Mutating a minibinder against a DUF5675 family protein

The target is a DUF5675 family protein from Acidiphilium, and the sequence used here may be just one domain of it.

Target sequence: MTISFYGRHLGYADYFCMTWITQPLRITLPDERTNIVTIAIQRFRYNDDSIISAIMVKSNKTSNFFKGFALENAHAGIFHDKSPTPPGVYPGRIRADGKLGWRIELLNVPGHAHIEIHHGNFPQNSEGCFLPGLTESSNFVGHSDAAMRAIKSVIEADRSGSIAVQIVGGTSAP

The binder is a minibinder of 66 residues.

Starting sequence: MKTAKELLKEALDKIEEKYENGEISEETKEKLIDLVYRYKEMADSEDFLILTLEFFLEKLENKKIN

Modelled complex:
Amino acid sequence: MTISFYGRHLGYADYFCMTWITQPLRITLPDERTNIVTIAIQRFRYNDDSIISAIMVKSNKTSNFFKGFALENAHAGIFHDKSPTPPGVYPGRIRADGKLGWRIELLNVPGHAHIEIHHGNFPQNSEGCFLPGLTESSNFVGHSDAAMRAIKSVIEADRSGSIAVQIVGGTSAP
Amino acid sequence: MKTAKELLKEALDKIEEKYENGEISEETKEKLIDLVYRYKEMADSEDFLILTLEFFLEKLENKKIN
């Protein structure tokens, strides 16, 4: 097992609603011998208006990490939004321009432009982006600014300049 | 800069307007109203509530509603 995520470790969690918590998560990341920050997003709950994931941001250089939750809007939610990002591994790039401030852009997402990791609480805060938080519930993540600050701290302390984002799980419920 | 109270009223008024204009069903109106009250209850802060309501109003005006 290369990386494990446990929702209960990272804040408010309902243990008997998360059957995957008792199983090791298996997330395949780029070769850890590279100086790269890895961001692993494992989808584990498909709600009517959102997808909730476990997220881990790990520096291979400093042993620093962040574990939490991420939320994205569902394809068939209350508004006709874009399909969620396909599973895969994408390069990440830091952005700090504009109203959303410091955030991570995913590059080379097929058929999707401007897919980012940025602050927000609800699926309606974006069209296709990932919203990290310290807590989660149905169609919601909480303490998103704190989560973004923690992610920023891991990335800035690492200083490698390279980010890989892995997304595991399909765009809709199996 | 609008307050959270003003944006809440604007969101609820716009939902009602869409229902009265026949753009959404009564069932959809109720879902959207419930969503707006959930924002008020659960947003991380007043600033996030304002941000969320601004995004919601933009989607309400510009997106097709399921």
């Amino acid at each position: 097992m290369t990386i494990s995520f446990y929702g209960r470790h990272l804040g408010y969690a309902d243990y008997f609603c998360m059957t995957w918590i008792t199983q090791p998560l298996r997330i395949t990341l780029p070769d850890e011998r590279t100086n790269i920050v890895t961001i692993a997003i494992q989808r584990f709950r498909y709600n009517d208006d959102s997808i909730i994931s476990a997220i881990m941001v790990k520096s291979n250089k400093t042993s620093n990490f962040f574990k939490g939750f991420a939320l994205e809007n569902a394809h068939a939610g209350i508004f006709h939004d874009k399909s969620p990002t396909p599973p895969g591994v994408y390069p990440g790039r830091i952005r700090a321009d504009g109203k959303l401030g410091w955030r991570i852009e995913l590059l080379n997402v097929p058929g999707h432009a401007h897919i980012e990791i940025h602050h927000g609480n609800f699926p309606q805060n974006s069209e296709g982006c990932f919203l990290p938080g310290l807590t989660e519930s149905s169609n919601f993540v909480g303490h998103s600014d704190a989560a973004m600050r923690a992610i920023k701290s891991v990335i800035e302390a690492d200083r490698s300049g390279s980010i890989a984002v892995q997304i595991v799980g399909g765009t809709s419920a199996p | 800069m609008k307050t959270a109270k003003e944006l809440l009223k604007e969101a609820l008024d716009k939902i009602e307007e869409k229902y009265e204009n026949g753009e959404i069903s009564e069932e959809t109106k109720e879902k959207l109203i419930d969503l707006v009250y959930r924002y008020k209850e659960m947003a991380d802060s007043e600033d996030f509530l304002i941000l969320t309501l601004e995004f919601f109003l933009e989607k309400l005006e510009n997106k097709k509603i399921n």

The site is built largely from loops. One target loop presents I78, F79, H80 and D81. A central stretch from H118 to E127 carries the aromatic F122 and a short helix containing Q124 and N125, and a further segment runs from S137 through F140 to D145. The binder meets this surface with its second and third helices, the loop joining them and its C-terminal tail.

All structures and outcomes here are computed, so each change in binding is a prediction and none has been measured. Every step mutates the reference, the leading design at that point, and is compared with it. At first the reference is the starting design.

1. A43N, in the binder's loop between helices 2 and 3, is combined with L60I in helix 3, and predicted binding is greatly reduced. In the reference, A43 only grazes target N121 and F122, while L60 rests against target F79. The variant cannot be placed reliably, so its contacts are unknown. Asparagine may crowd the loop, or the β-branched isoleucine may fit F79 less well, but the two effects cannot be separated. Neither mutation is kept.

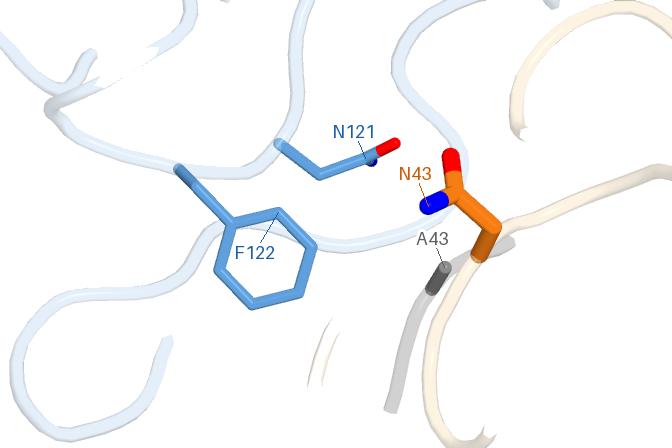
A43N beside target N121 and F122, with the old side chain in gray, the new one in orange and the target's residues in blue. Here and below, any dashes link polar atoms that lie close in one sampled model; the description keeps to bonds found in a majority of the models.

2. Y39M, in binder helix 2, is predicted to be very harmful. The tyrosine lies against target F122 and Q124 and also forms a hydrogen bond with Q124. With methionine, no dependable binding mode emerges. Methionine is hydrophobic but offers neither a flat ring nor a hydroxyl, so it probably cannot do the tyrosine's mixed job of packing and hydrogen bonding. Y39 stays.

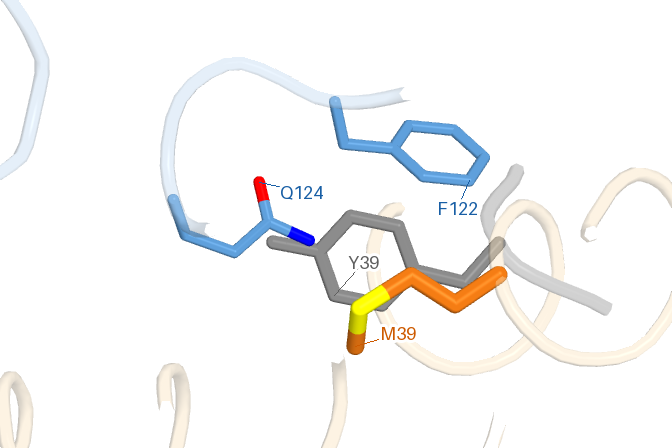
Y39M, shown with target F122 and Q124.

3. K64L, in the binder's tail, leaves predicted binding essentially unchanged. Lysine and leucine both touch target H80 and both make a backbone-to-backbone hydrogen bond with it. Elsewhere, binder F55 picks up a contact with target Q124. A main-chain bond does not need a particular side chain, which may be why the swap is tolerated. With no gain, the reference keeps K64.

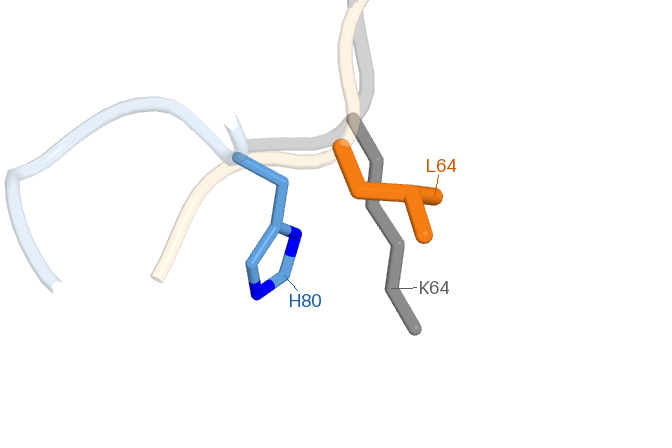
K64L next to target H80.

4. Y39R in helix 2 and F48M in helix 3 together are expected to reduce affinity. Arginine retains the contact with target F122 and the hydrogen bond to Q124, but no longer lies against Q124, which binder F56 now touches. M48 keeps target H119 and N121 and adds G120, while giving up the phenylalanine's contacts with S144 and D145. Each site trades a rigid ring for a flexible chain and loses some packing, so either could account for the decline. The pair is dropped.

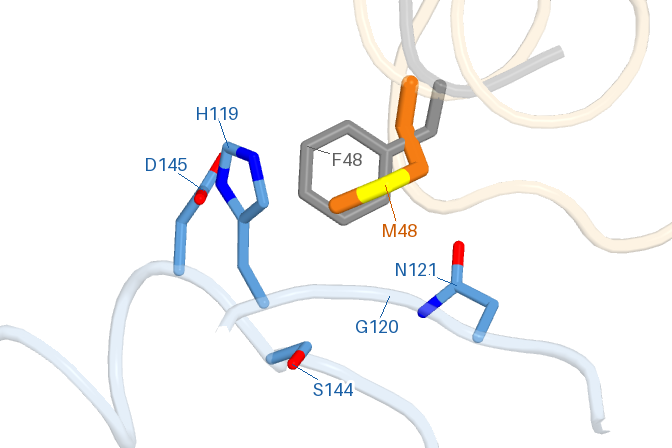
F48M among target H119, G120, N121, S144 and D145.

5. With D47R, near the start of binder helix 3, predicted binding is improved. The aspartate has no lasting contact with the target, and the arginine reaches just far enough to brush target H119 and D145. Such light contact explains little by itself. A plausible reason is electrostatic, since a negative charge near the acidic D145 gives way to a positive one. This variant becomes the reference.

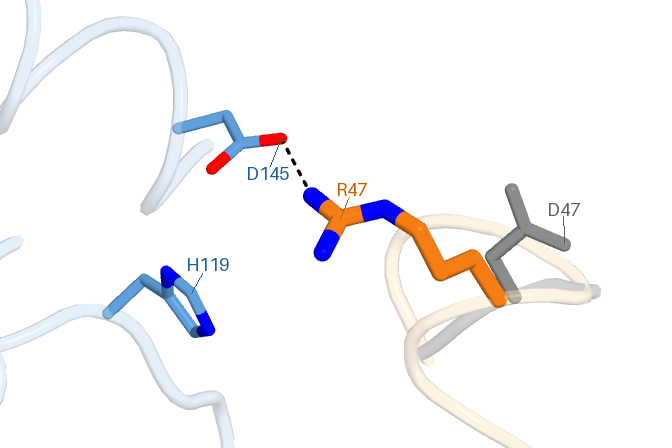
D47R with target H119 and D145.

6. R38N, in helix 2, is computed to be strongly unfavorable. The binder's arginine donates a hydrogen bond to the backbone of target S138, and the asparagine variant has no trustworthy position on the target. Asparagine can also donate hydrogen bonds, but it is much shorter and uncharged, and probably cannot span the gap. R38 is retained.

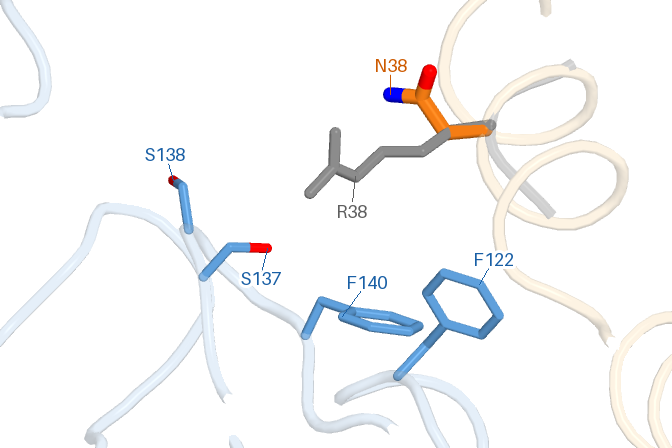
R38N laid onto the earlier design's pose, near target F122, S137, S138 and F140.

7. For T52S, in helix 3, the predicted effect is positive. Serine preserves the threonine's hydrogen bond to target N125 and its contact with F122, losing only the packing against N125. Around it, binder A43 settles against target F122 and binder F48 gains target G120, while binder L35 leaves target I78. Removing the methyl group may let this end of the binder sit closer, with the useful hydroxyl still in place. The reference now carries D47R and T52S.

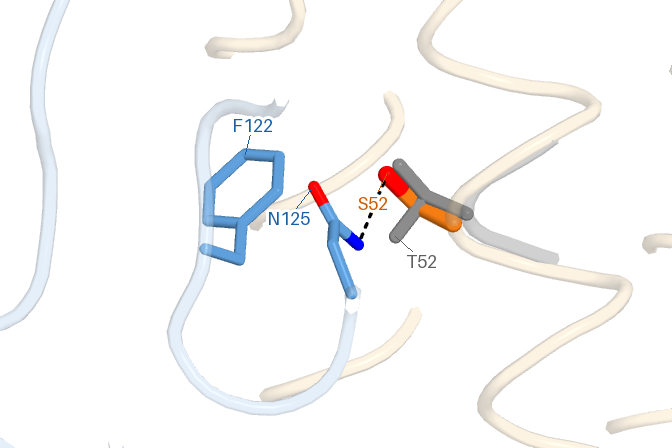
T52S beside target F122 and N125.

8. Y39L is expected to reduce affinity sharply. The binder gives up the tyrosine that lies against target F122 and Q124 and hydrogen-bonds to the latter, and the resulting complex is too uncertain to interpret. Leucine is a good helix former, but it is shorter than tyrosine and has no polar tip. Taken with the methionine result, this suggests that hydrophobic character alone is insufficient here. The reference stands.

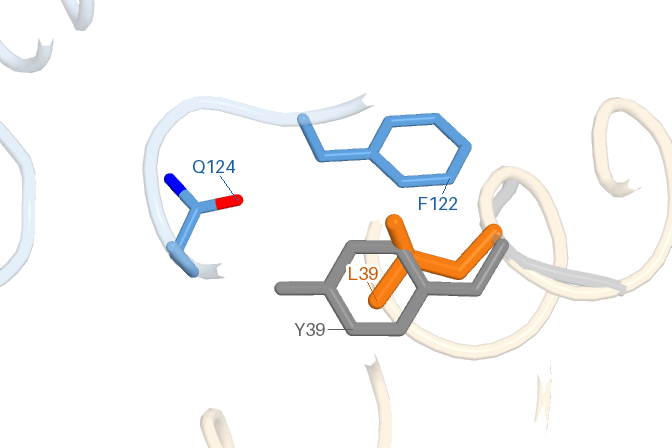
Y39L superposed on the earlier design's pose, with target F122 and Q124.

9. A43H in the connecting loop and F56N in helix 3 are, as a pair, predicted to be very harmful. In the reference, binder A43 fits against target F122 and binder F56 against target F79. The variant finds no well-defined placement. Histidine may be too bulky for the alanine's space, and asparagine replaces an aromatic partner of F79 with a small polar group. Both variants at position 43 fare badly, but each includes a second mutation on the F79 side, so the case for alanine remains circumstantial. Both mutations are discarded.

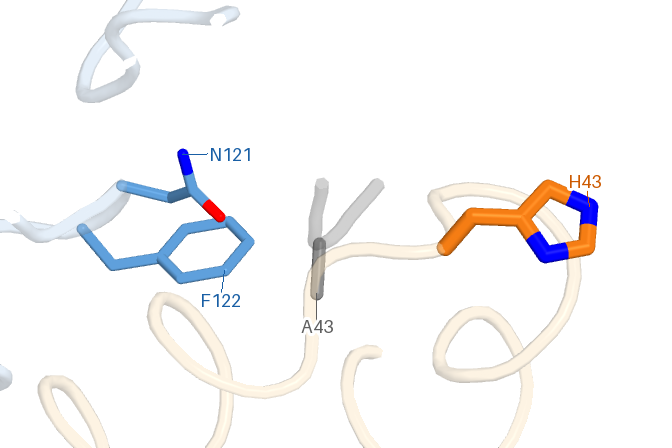
A43H placed on the earlier design's pose, next to target N121 and F122.

10. Y39N greatly reduces predicted binding. The asparagine still touches target F122 and still hydrogen-bonds to Q124, but it loses the packing against Q124. Its neighbors rearrange: binder R38 moves against target F122 as binder A43 leaves it, and binder D44 exchanges its packing with target N121 and G142 for hydrogen bonds to H119 and the backbone of D145. The bond to Q124 is therefore not sufficient. The tyrosine's size probably also matters, filling the space and holding the adjacent loop in position. Y39 is kept.

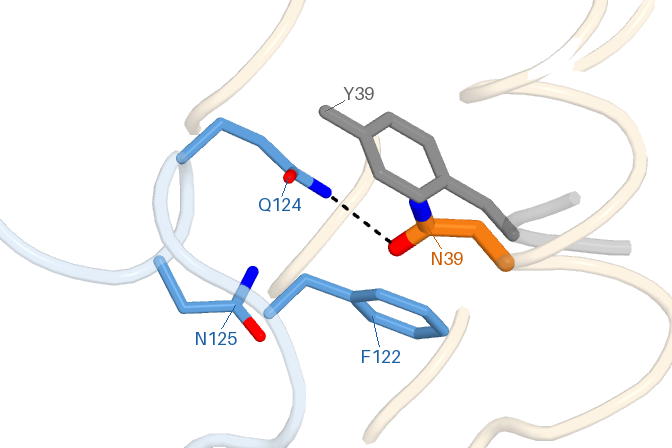
Y39N with target F122, Q124 and N125.

11. L51F and F55V, a turn apart in helix 3, together are expected to enhance affinity. L51 makes only glancing contact with target H119 and N125, whereas F51 lies against both and extends to target L100. V55 keeps the contact with target N125 but loses the one F55 made with S126. Elsewhere, binder K59 exchanges packing against target Q124 for a hydrogen bond to its backbone, and binder K64 no longer rests against target H80. In effect the aromatic ring moves one turn along the helix, apparently into space that leucine underfills, although the gain can be credited only to the pair. Both join D47R and T52S in the reference.

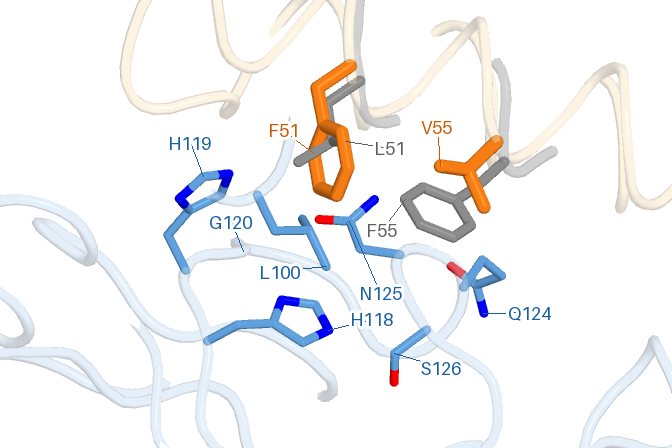
L51F and F55V amid target L100, H119, Q124, N125 and S126.

12. K59E, toward the end of helix 3, is computed to be highly unfavorable. The binder's lysine lies along target F79, forms a salt bridge with D81 and donates hydrogen bonds to the backbone of Q124 and S126. No reliable complex is obtained with glutamate. A carboxylate cannot donate those bonds and would be repelled by D81, so the site appears suited to a positive charge. K59 remains.

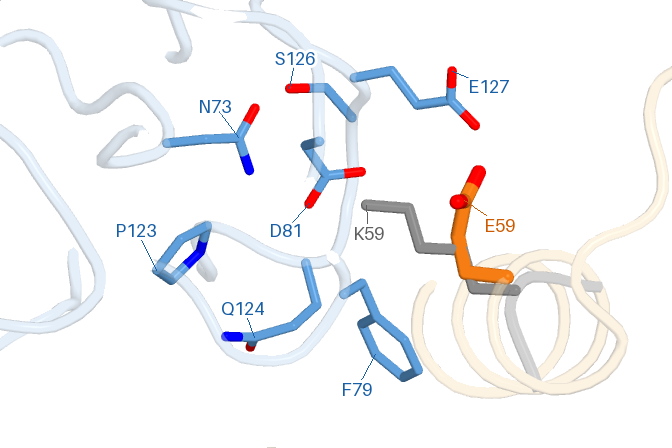
K59E overlaid on the earlier design's pose, with target F79, D81, Q124, S126 and E127.

13. D44A in the connecting loop is paired with K63R in the tail, and the predicted effect is strongly negative. Binder D44 hydrogen-bonds to target N121 and to the backbone of H143 and S144, and nestles against N121, G142 and H143. Binder K63 touches target F79 and E127 and forms a salt bridge with the latter. The variant's placement is unresolved. Alanine cannot make side-chain hydrogen bonds, whereas arginine preserves the lysine's charge, so D44A is the likelier cause, though it is not tested alone. Neither is carried forward.

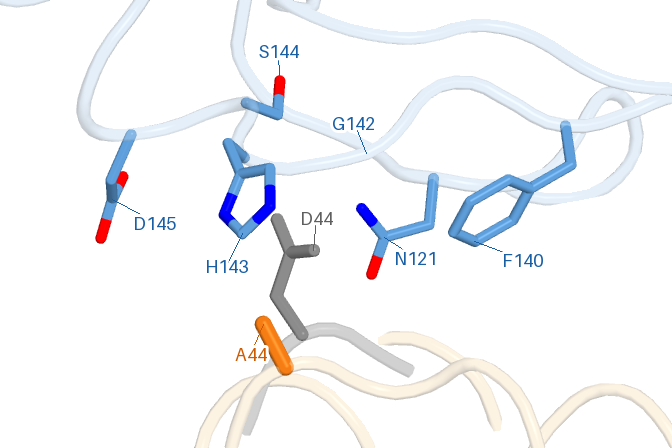
D44A set on the earlier design's pose, near target N121, G142, H143 and S144.

14. R47V is predicted to be harmful. In the current reference, binder R47 forms a salt bridge with target D145, and valine makes no persistent contact in its place. Binder K31, L32 and F51 also lose contacts with target I78, F79 and H119, respectively, while binder K64 regains its hold on target H80. Since a neutral residue falls short, arginine probably contributes an attraction of its own, beyond removing the original acid. R47 stays.

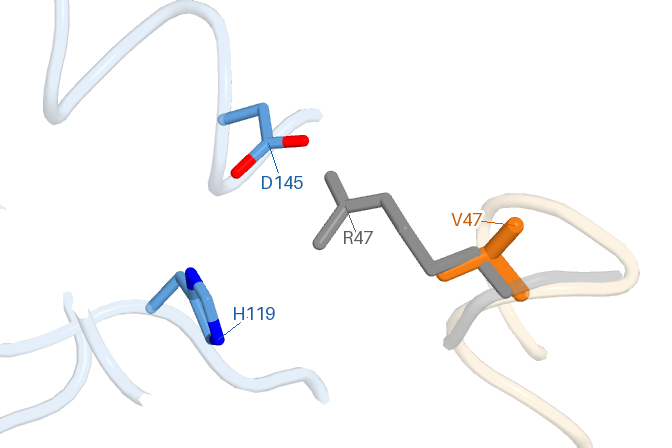
R47V beside target H119 and D145.

15. With L32K, in helix 2, predicted binding is severely reduced. The binder's leucine sits against target I78 and F79, and the lysine variant cannot be docked with any certainty. Lysine would bring a charge to a hydrophobic patch, where shedding its water is costly, and that is a likely reason for the loss. The reference keeps L32.

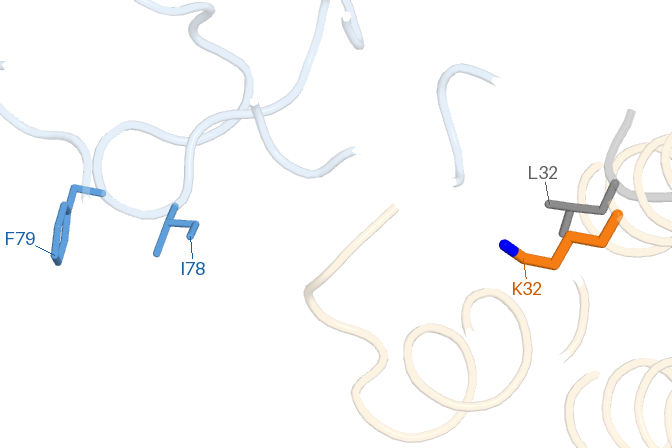
L32K laid over the earlier design's pose, facing target I78 and F79.

16. R47D, which restores the starting residue, is computed to be unfavorable. The salt bridge with target D145 disappears, and the aspartate again has no stable partner on the target. This mirrors step 5 and shows that the predicted preference for arginine persists after the mutations at binder positions 51, 52 and 55. The reference is unchanged.

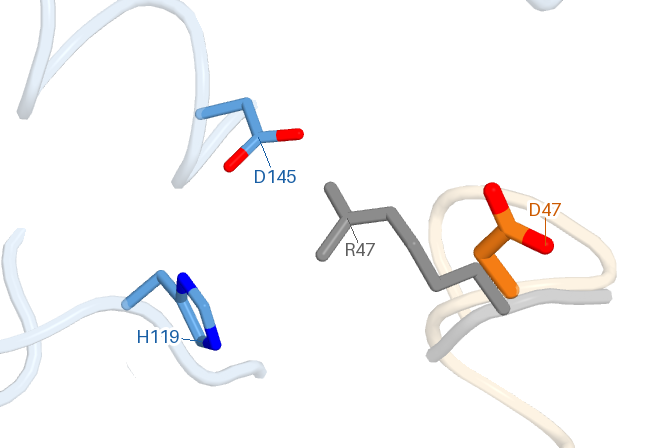
R47D, shown with target H119 and D145.

17. Y39F and F51L together are expected to reduce affinity greatly. F39 stays against target F122 but, lacking the hydroxyl, loses the hydrogen bond to Q124, along with the packing there. L51 merely skims target H119, where F51 engages L100, H119 and N125. Binder K31 also leaves target I78. The result is consistent with a role for both the tyrosine hydroxyl and the ring at 51, but does not apportion the loss between them. Neither mutation is adopted.

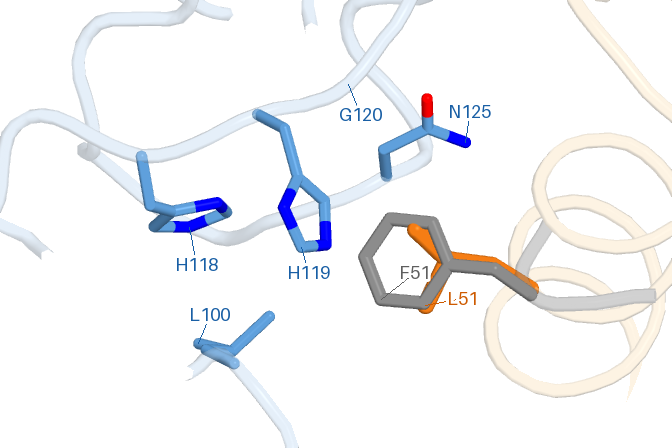
F51L among target L100, H118, H119, G120 and N125.

18. For Y39M combined with R47E, the predicted effect is strongly negative. These mutations remove the tyrosine that engages target F122 and Q124 and the arginine that pairs with target D145, and no credible binding mode is found. Glutamate near D145 should be repulsive, but Y39M alone already has a large predicted cost in step 2, so this adds little evidence about position 47. The pair is set aside.

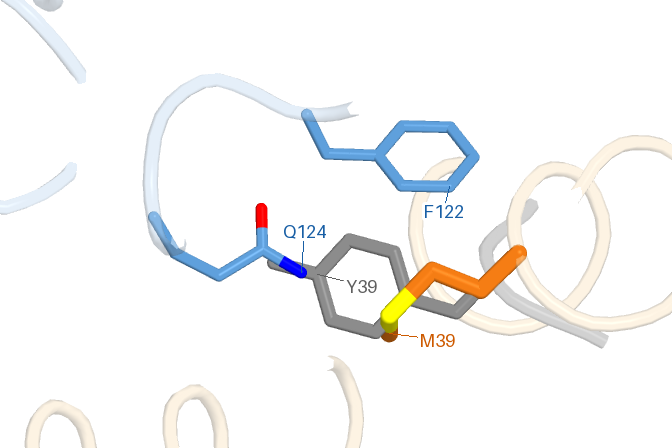
Y39M next to target F122 and Q124.

The best design overall is the reference from step 11, carrying D47R, L51F, T52S and F55V, all in helix 3. Its predicted binding is greatly improved over the start, and its interface is modelled with confidence.

Final sequence: MKTAKELLKEALDKIEEKYENGEISEETKEKLIDLVYRYKEMADSERFLIFSLEVFLEKLENKKIN

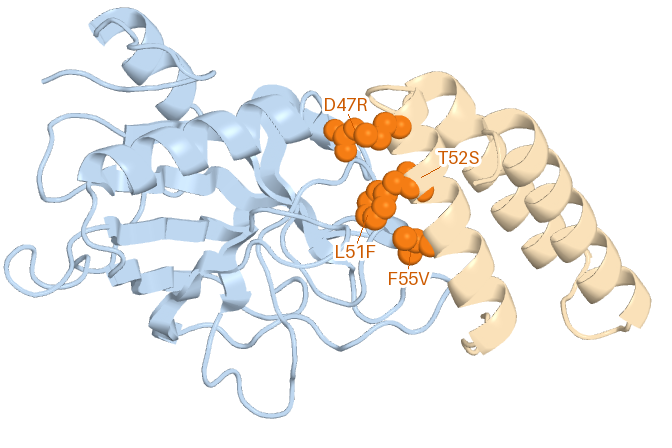
The whole final complex, with the target in pale blue, the binder in pale orange and the side chains that differ from the start as orange spheres.

At the center of this site, the predictions favor tyrosine at binder position 39, lying against target F122 and Q124 and hydrogen-bonding to Q124. Reach, bulk and a polar tip all seem useful: every replacement fares worse, with the mildest loss in the variant bearing a long, polar arginine. Nearby, they favor a small hydroxyl residue at 52 for target N125, and phenylalanine at 51 toward target L100 and H119, together with valine at 55. Target I78 and F79 appear to want hydrophobic partners, most clearly at binder position 32.

Around this core, the predictions favor long, positive side chains on the binder: R47 for target D145, K59 for target D81 and the nearby backbone, and R38 for the backbone of target S138. Binder D44, F48, F56, L60 and a small residue at 43 also look worth keeping, although that evidence comes from paired mutations. Position 64 accepts lysine or leucine. The changes to avoid are acids at 47 or 59, a charge at 32, a short side chain at 38, and the loss of either the ring or the hydroxyl at 39.